The starting design was a nanobody modelled against a hemerythrin-like domain-containing protein from Geomonas. Its three binding loops, CDR1 to CDR3, lay across the target's helices. All structures and outcomes described here were computed, and none was measured in an assay.

Target: MSVIEWNDSYAVGLPEIDEHHRHLLSLFDKTYQLFLEKKHRSELEEVIDELINYATYHFAVEERLMAEYRYPQRSAHQQLHASFIDRITTQQLDFYSGRTTLALELVVMLRDWILNHILEADRAFAVQIHACEPAPAEETESNQAVGVVITL

Starting design: EVQLQASGGGFVQPGGSLRLSCAASGYISGFWIIGWFRQAPGKEREFVSAISTSYKGTTYYADSVKGRFTISRDNSKNTVYLQMNSLRAEDTATYYCAPAYYFSGEIRPITSFYWGQGTQVTVSS

Predicted starting complex, target first:
């Protein structure tokens, strides 16, 4: 049984970001299903790695878009992303080292965090984009990406 | 912004070895996958190898390079290495490193990042 399903009310109105959100929720649901099925911990570790990896990809895309639109709350939003990564990395390290088992409460808390992020922070960004002047009309065809700056 | 710079290419005879380096400048956060991709003239870029920056450090290899290439990382130097052994003429290409993500059984590059110039590997008799 799915613990979370995409709801159209979750859409923030940015198609690429909405697609990322759909996939994050599906990876979370897969994590939950493997937890319920009591699958071998290596399978759970793999899905958690995939979820975190996709989240960092999504965050990078989002932060680049925020820079493009000169979103005033970009730094605060980046801190929300960093905080999420820090929390789940800490839990992942404890899980991998055997200091704890992944508890249902942790899984639900991560679900709620992801949904709150979508419904509050990412929605606020989407609203601001619709109010702001869009990015330059034409991006170059060359792959001149400066890259997303990632702080250690 | 992360910037990844590939280096270590060169000219080598078939059967030879080279070691490529992918040095990160700027900052890296989270659980990125760093991948090597290559492009020969007139061909599309193809996946070569990747390594996860997670605690487990999972490695990935294209079938064409398994057993010949080894990917590794040195977190203290923010660098990923690709050791290429038993090189063949078909390994001739420009090699790029890029951040990547896993999706549906595939390693895909994050195309919004600039790939840079890459490093040329030429295997010629």
């Amino acid at each position: 049984m799915s613990v979370i399903e995409w709801n159209d009310s979750y859409a923030v109105g940015l198609p690429e970001i909405d697609e990322h959100h759909r996939h994050l929720l599906s990876l979370f649901d897969k994590t939950y299903q493997l937890f319920l099925e009591k699958k071998h911990r290596s399978e759970l570790e793999e899905v958690i790695d995939e979820l975190i990896n996709y989240a960092t990809y999504h965050f990078a895309v989002e932060e680049r878009l925020m820079a493009e639109y000169r979103y005033p709350q970009r730094s605060a939003h980046q801190q929300l992303h960093a905080s999420f990564i820090d929390r789940i990395t800490t839990q992942q390290l404890d899980f991998y080292s055997g200091r704890t088992t992944l508890a249902l409460e942790l899984v639900v808390m991560l679900r709620d965090w992801i949904l709150n992020h979508i419904l509050e922070a990412d929605r606020a960004f989407a609203v601001q984009i619709h109010a702001c002047e869009p990015a330059p009309a034409e991006e170059t065809e060359s792959n001149q990406a400066v890259g997303v700056v990632i702080t250690l | 912004e992360v910037q990844l710079q590939a280096s270590g290419g060169g000219f080598v005879q078939p059967g030879g070895s080279l070691r490529l380096s992918c040095a990160a400048s700027g900052y890296i956060s989270g659980f990125w996958i760093i991948g090597w991709f290559r492009q020969a003239p007139g061909k599309e870029r193809e996946f070569v190898s990747a390594i996860s920056t997670s605690y487990k450090g999972t490695t990935y290899y294209a079938d064409s390079v398994k057993g010949r290439f080894t990917i590794s990382r040195d977190n203290s130097k923010n660098t990923v290495y690709l050791q290429m052994n038993s090189l063949r003429a078909e390994d001739t290409a420009t090699y790029y490193c890029a951040p990547a993500y896993y999706f549906s059984g595939e390693i895909r590059p994050i195309t919004s990042f600039y790939w840079g110039q890459g490093t040329q590997v030429t295997v010629s008799s």

Numbering runs sequentially along each chain, without an antibody scheme. The backbones of binder Phe31, Ala100 and Tyr102 hydrogen-bonded to target Asn53, with aromatic side chains gathered around them. The binder's N-terminus and a few loop residues also met the target's C-terminal tail. Each variant was compared with the parent sequence, meaning the best design up to that point.

## Variant 1: Y27W/Y101T/Y102M

Binder Tyr27 had touched target Leu152, Tyr101 lay against target Tyr54 and Tyr57, and Tyr102 met target Glu50 and Asn53. The variant showed greatly reduced predicted binding. It could not be placed reliably, perhaps because two neighbouring CDR3 rings were removed together.

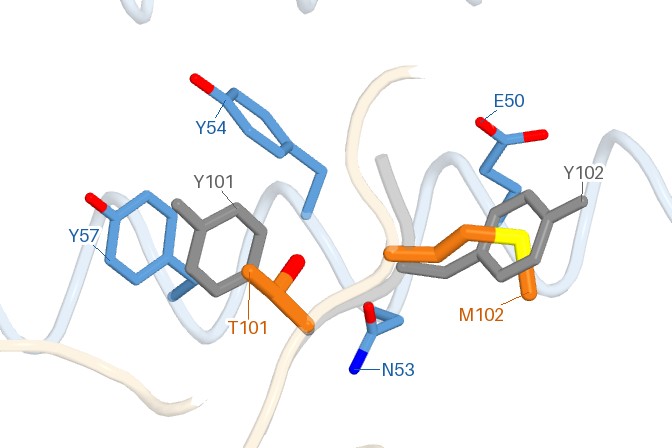
Y101T/Y102M overlaid on the parent's pose near target Glu50, Asn53, Tyr54 and Tyr57, with old side chains gray, new ones orange and target residues blue. Each close-up shows one of several predicted models, with close polar atoms joined by dashes; a bond that most other predictions lack is treated as absent in the text.

## Variant 2: Y27M/I28V/Y55L/F103W

Binder Tyr27 and, marginally, Ile28 had contacted target Leu152. Tyr55 rested on target Leu93 and Tyr96, and Phe103 on target His23 and Tyr54. This variant was dropped, with much worse predicted binding. No dependable pose emerged to show which change was responsible.

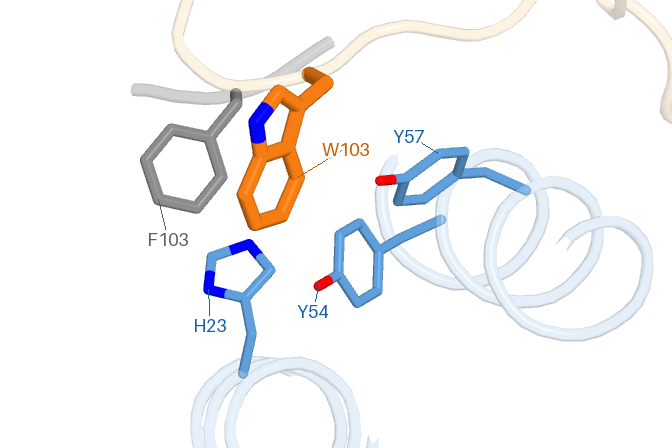
F103W beside target His23, Tyr54 and Tyr57.

## Variant 3: Y27Q/Y101Q/F103T/Y114Q

Binder Tyr101 and Phe103 had together covered target His23, Tyr54 and Tyr57, while Tyr27 met the target's tail and Tyr114 grazed it. Following these changes, the binder was predicted to bind far more weakly. Its placement was uncertain, but trading four aromatics for polar residues plausibly removed too much packing surface.

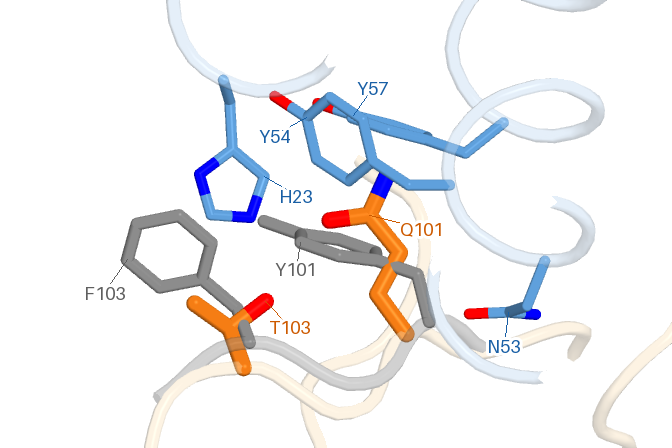
Y101Q/F103T overlaid on the parent's pose near target His23, Asn53, Tyr54 and Tyr57.

## Variant 4: K56R/S104R/I110Y/T111H

Binder Lys56 had formed a salt bridge with target Glu45 and touched target Tyr96. Ser104 grazed target Glu50, Ile110 met target Tyr57, and Thr111 had no stable partner. The variant was expected to bind more avidly and became the parent sequence.

In a shifted pose, Arg56 bridged both target Glu45 and Asp49, and Tyr110 reached target Ala60 as well as Tyr57. Binder Arg104 and His111 made only glancing contacts. Arginine's broad charged group can span acids one helical turn apart, which may have helped, although no change was isolated.

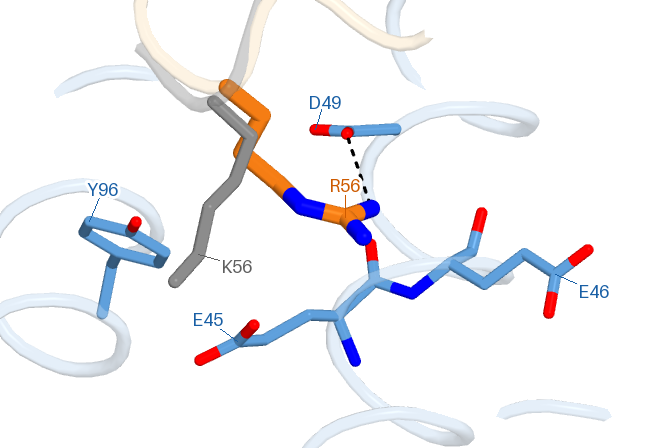
K56R beside target Glu45, Glu46, Asp49 and Tyr96.

## Variant 5: I33T/R104S/Y114L

Binder Ile33 had leaned on target Asn53, Arg104 brushed target His23 and Glu50, and Tyr114 had no lasting contact. The variant showed sharply reduced computed binding. The pose moved and Thr33 hydrogen-bonded to target Asn53, while the other two positions were unengaged. A new hydrogen bond replaces one to water, so it may not have repaid the lost packing.

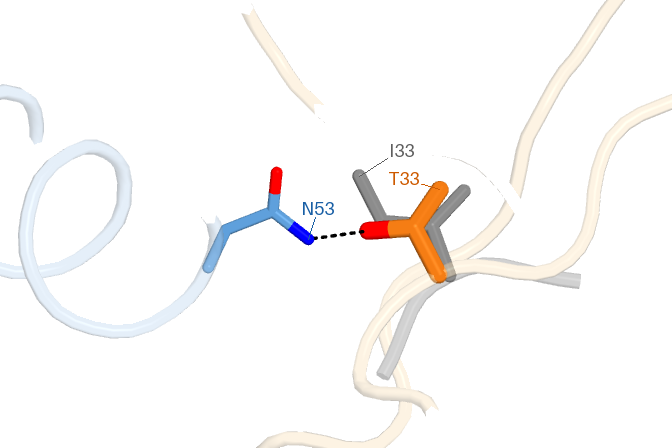
I33T beside target Asn53.

## Variant 6: F113Q

Binder Phe113, originally against target Val148, no longer had a consistent partner. This variant was a keeper, predicted to bind better, and became the parent sequence. Gln113 settled against target Arg64. As the pose adjusted, the backbone of binder Ala100 hydrogen-bonded to target Asn53, and binder Tyr110 to the backbone of target Tyr57. A polar amide probably suited this charged edge better than an unused hydrophobic ring.

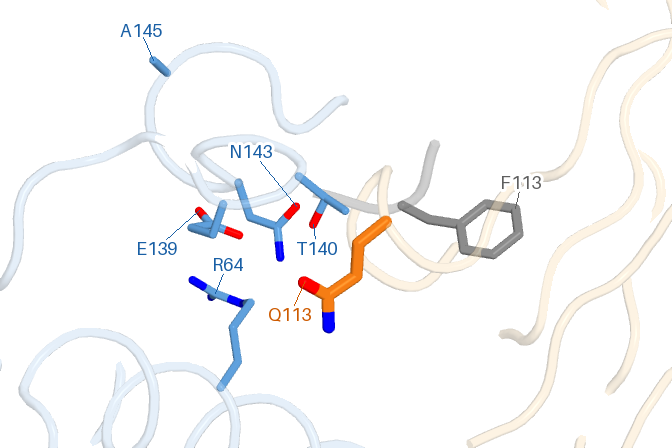
F113Q near target Arg64, Glu139, Thr140 and Asn143.

## Variant 7: Y101M

Binder Tyr101 had lain against target Tyr54 and Tyr57. Following Y101M, the binder was modelled to bind much more weakly. Met101 kept only target Tyr57. In the altered pose, binder Trp32 reached target Gln92, but binder Ala100 and His111 lost hydrogen bonds to target Asn53 and Glu16, respectively. This single change suggested that a rigid ring braced CDR3 better than a flexible chain.

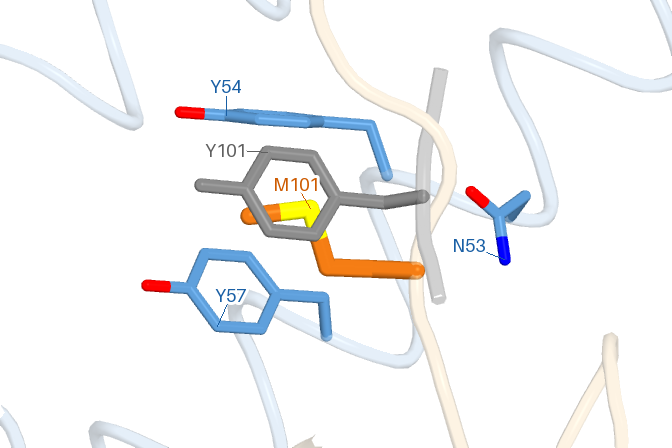
Y101M beside target Asn53, Tyr54 and Tyr57.

## Variant 8: R56G/E106R/H111S/Q113E

Binder Arg56 had paired with target Asp49, His111 hydrogen-bonded to target Glu16, Gln113 touched target Arg64, and Glu106 had no regular partner. The variant was expected to bind far less avidly than the parent sequence. No trustworthy pose resulted. Removing the salt bridge and hydrogen bond may have outweighed any attraction between Glu113 and target Arg64.

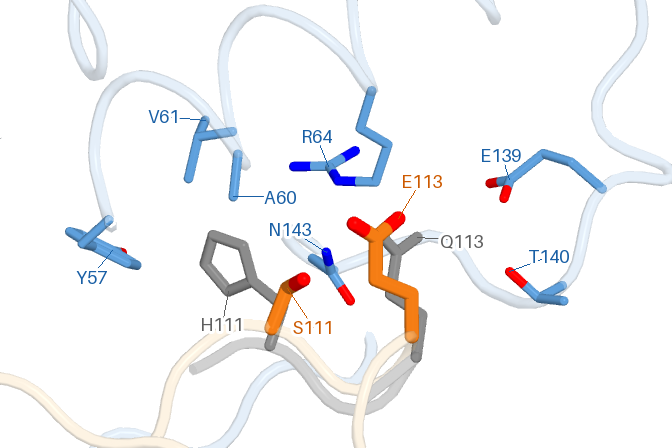
H111S/Q113E overlaid on the parent's pose near target Tyr57, Ala60, Val61 and Arg64.

## Variant 9: S29P/F31Y/Y55P

Binder Ser29 had lacked a stable contact, and Tyr55 touched target Tyr96. Phe31 sat against target Ile52 and Gln92, its backbone bonded to target Asn53. The variant showed improved predicted binding and became the parent sequence.

With the binder repositioned, Pro29 met target Ile85, and Pro55 met target Leu93 and Tyr96. Tyr31 kept the earlier contacts, added target Asp49 and Thr89, and hydrogen-bonded to target Gln92 and, through its backbone, Thr56. Binder Arg56 also pressed against target Asp49, though Ala100 lost its hydrogen bond. The prolines may have stiffened their loops while supplying nonpolar surface, and tyrosine plausibly suited a partly polar site.

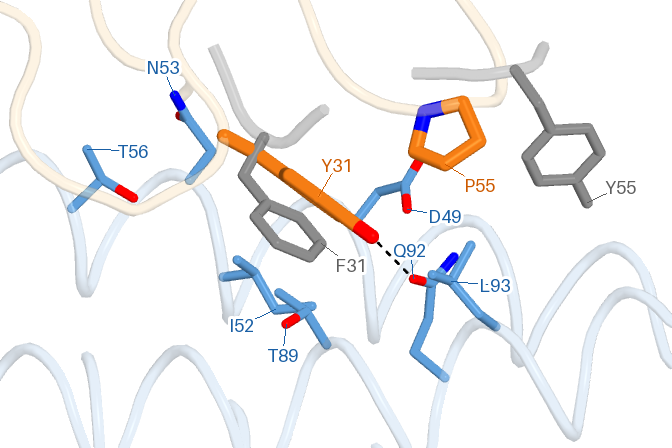
F31Y/Y55P among target Asp49, Ile52, Thr89, Gln92 and Leu93.

## Variant 10: G30I/I33W/P55F/R56K

Binder Gly30 had skimmed target Thr56 and Ile85, and Ile33 touched target Asn53. Pro55 covered target Leu93 and Tyr96, while Arg56 bridged target Glu45 and Asp49. The variant was dropped for much poorer predicted binding.

Ile30 remained peripheral and Trp33 still met target Asn53, but Phe55 lost target Leu93 and Lys56 bridged only target Glu45. Binder Tyr31 also lost contacts, suggesting that the added bulk had displaced CDR1.

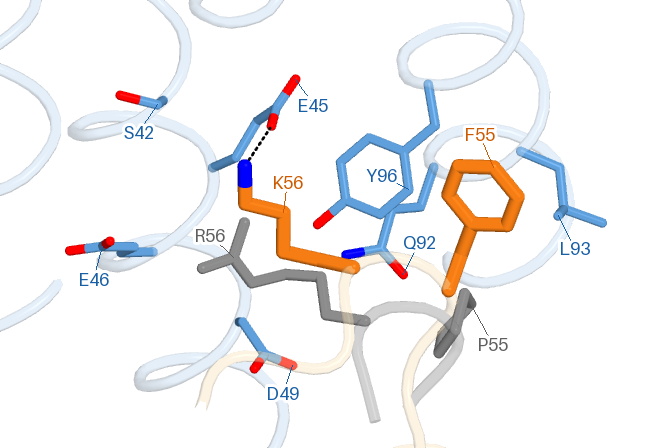
R56K/P55F near target Glu45, Asp49, Leu93 and Tyr96.

## Variant 11: G30S/Y31F/Y110V

Binder Gly30 had made only light contact, Tyr31 hydrogen-bonded to target Gln92, and Tyr110 rested on target Tyr57. Following these changes, predicted binding was far weaker. Ser30 stayed marginal and Val110 still touched target Tyr57. Phe31 gained target Ile85 and Ile88 but lost target Asp49 and the bond to Gln92. The missing hydroxyl, the smaller residue at 110, or both could have been costly.

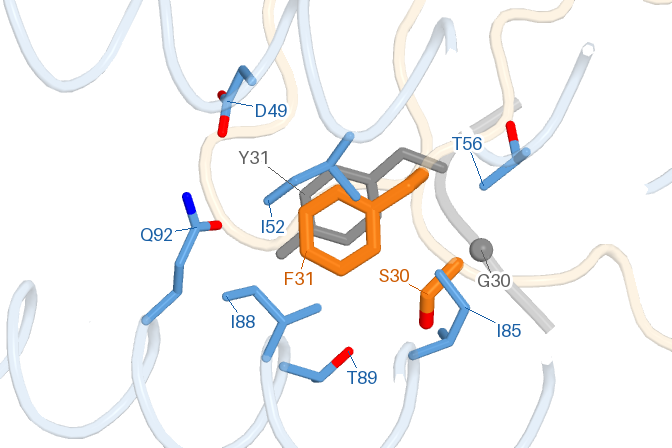
Y31F/G30S among target Asp49, Thr56, Ile85, Ile88 and Gln92.

## Variant 12: I28Y/R56K/A100Q/F103H

Binder Ile28 had by now nestled against target Phe59 and Ala60. Arg56 held target Glu45 and Asp49, Ala100 grazed target Asn53, and Phe103 met target His23. The variant was expected to bind much less avidly than the parent sequence. Without a reliable pose, crowding at positions 28 and 100 remained only a possible explanation.

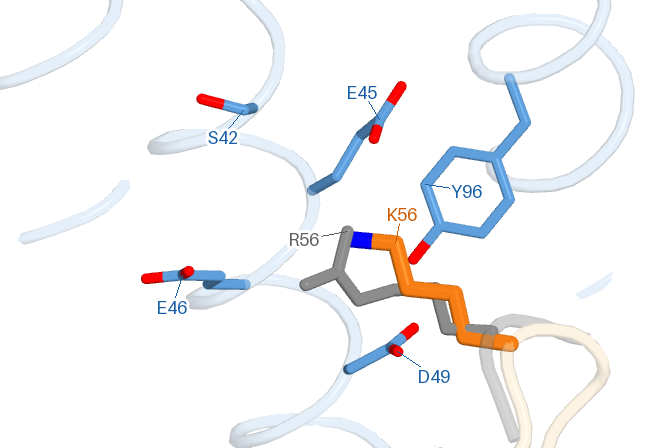
R56K overlaid on the parent's pose near target Glu45, Asp49 and Tyr96.

## Variant 13: G30L/Y31N/Y102R/F103S

Next to the lightly engaged Gly30, binder Tyr31 had lain among target Asp49, Ile52, Thr89 and Gln92. Tyr102 met target Glu50 and Asn53, and Phe103 met target His23. The variant showed greatly reduced modelled binding. It found no convincing placement, plausibly because three interface rings disappeared at once.

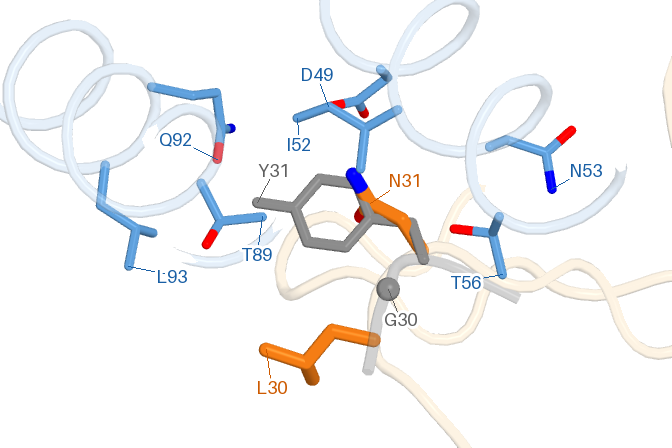
Y31N/G30L overlaid on the parent's pose near target Ile52, Asn53, Thr56 and Gln92.

## Variant 14: S54T

Binder Ser54 had hydrogen-bonded to target Asp49. This variant was dropped, as it was predicted to bind worse. Thr54 touched target Asp49 without that bond. The pose moved, costing binder Tyr31 its backbone bond to target Thr56 and binder Arg56 its close packing with target Asp49. The extra methyl group probably disturbed the hydroxyl's alignment.

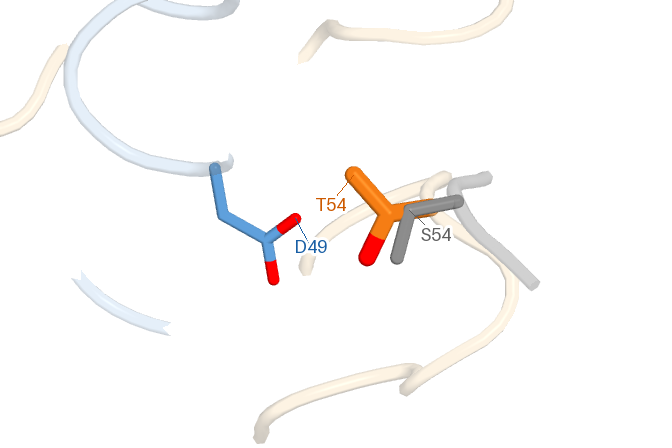
S54T beside target Asp49.

## Variant 15: Y31L/P55L/Y101L/R104D

Binder Tyr31 had reached from target Asp49 across to Gln92, and Pro55 covered target Leu93 and Tyr96. Tyr101 met target Tyr54 and Tyr57, and Arg104 brushed target His23. Following these changes, the binder was predicted to bind far more weakly.

Leu31 retained only target Ile52 and the backbone bond to Thr56, and Leu55 only target Leu93. Leu101 kept both partners, while Asp104 had none. Binder Ala100 regained its hydrogen bond, but Ser54 lost its own. The thinner CDR1 and CDR2 contacts likely contributed to the decline.

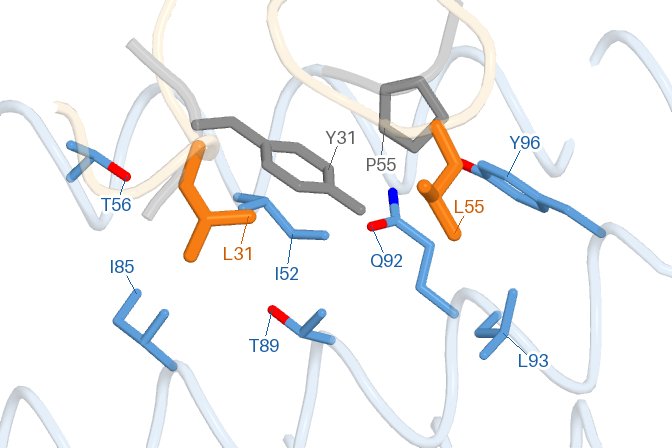
Y31L/P55L near target Ile52, Thr56, Gln92, Leu93 and Tyr96.

## Variant 16: I28T/Y31F/I33A

Binder Ile28 had contacted target Phe59 and Ala60, Tyr31 hydrogen-bonded to target Gln92, and Ile33 leaned on target Asn53. The variant was expected to bind far less avidly than the parent sequence. Its position was unresolved, but losing two isoleucines and a hydroxyl may have loosened CDR1's hold.

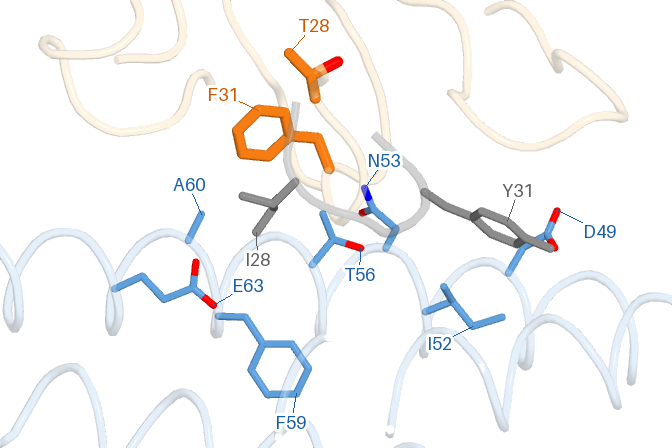
Y31F/I28T overlaid on the parent's pose near target Asp49, Ile52, Phe59 and Ala60.

## The resulting design

Variant 9 was the best overall. It carried S29P/F31Y/Y55P/K56R/S104R/I110Y/T111H/F113Q and was predicted to bind far better than the starting design, with a confidently modelled interface.

Final design: EVQLQASGGGFVQPGGSLRLSCAASGYIPGYWIIGWFRQAPGKEREFVSAISTSPRGTTYYADSVKGRFTISRDNSKNTVYLQMNSLRAEDTATYYCAPAYYFRGEIRPYHSQYWGQGTQVTVSS

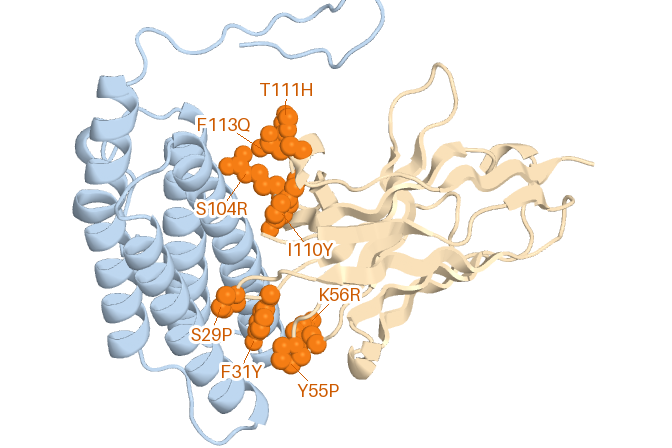
The final complex, with the target pale blue, the binder pale orange and side chains that differ from the start as orange spheres.

The predictions favored a binder seated on the target's helices, with the backbones of binder positions 31 and 102 hydrogen-bonded to target Asn53. Single changes gave the clearest preferences: tyrosine over methionine at 101 against target Tyr54 and Tyr57, serine over threonine at 54 beside target Asp49, and glutamine over phenylalanine at 113 beside target Arg64.

Grouped changes pointed, less certainly, to binder Tyr31 for both packing and hydrogen bonding, and to Arg56 for spanning target Glu45 and Asp49. They also favored isoleucines at binder positions 28 and 33, prolines at 29 and 55, and aromatics at 102, 103 and 110. The predictions argued against stripping interface rings, shortening Arg56, or adding bulk at several close-fitting positions together.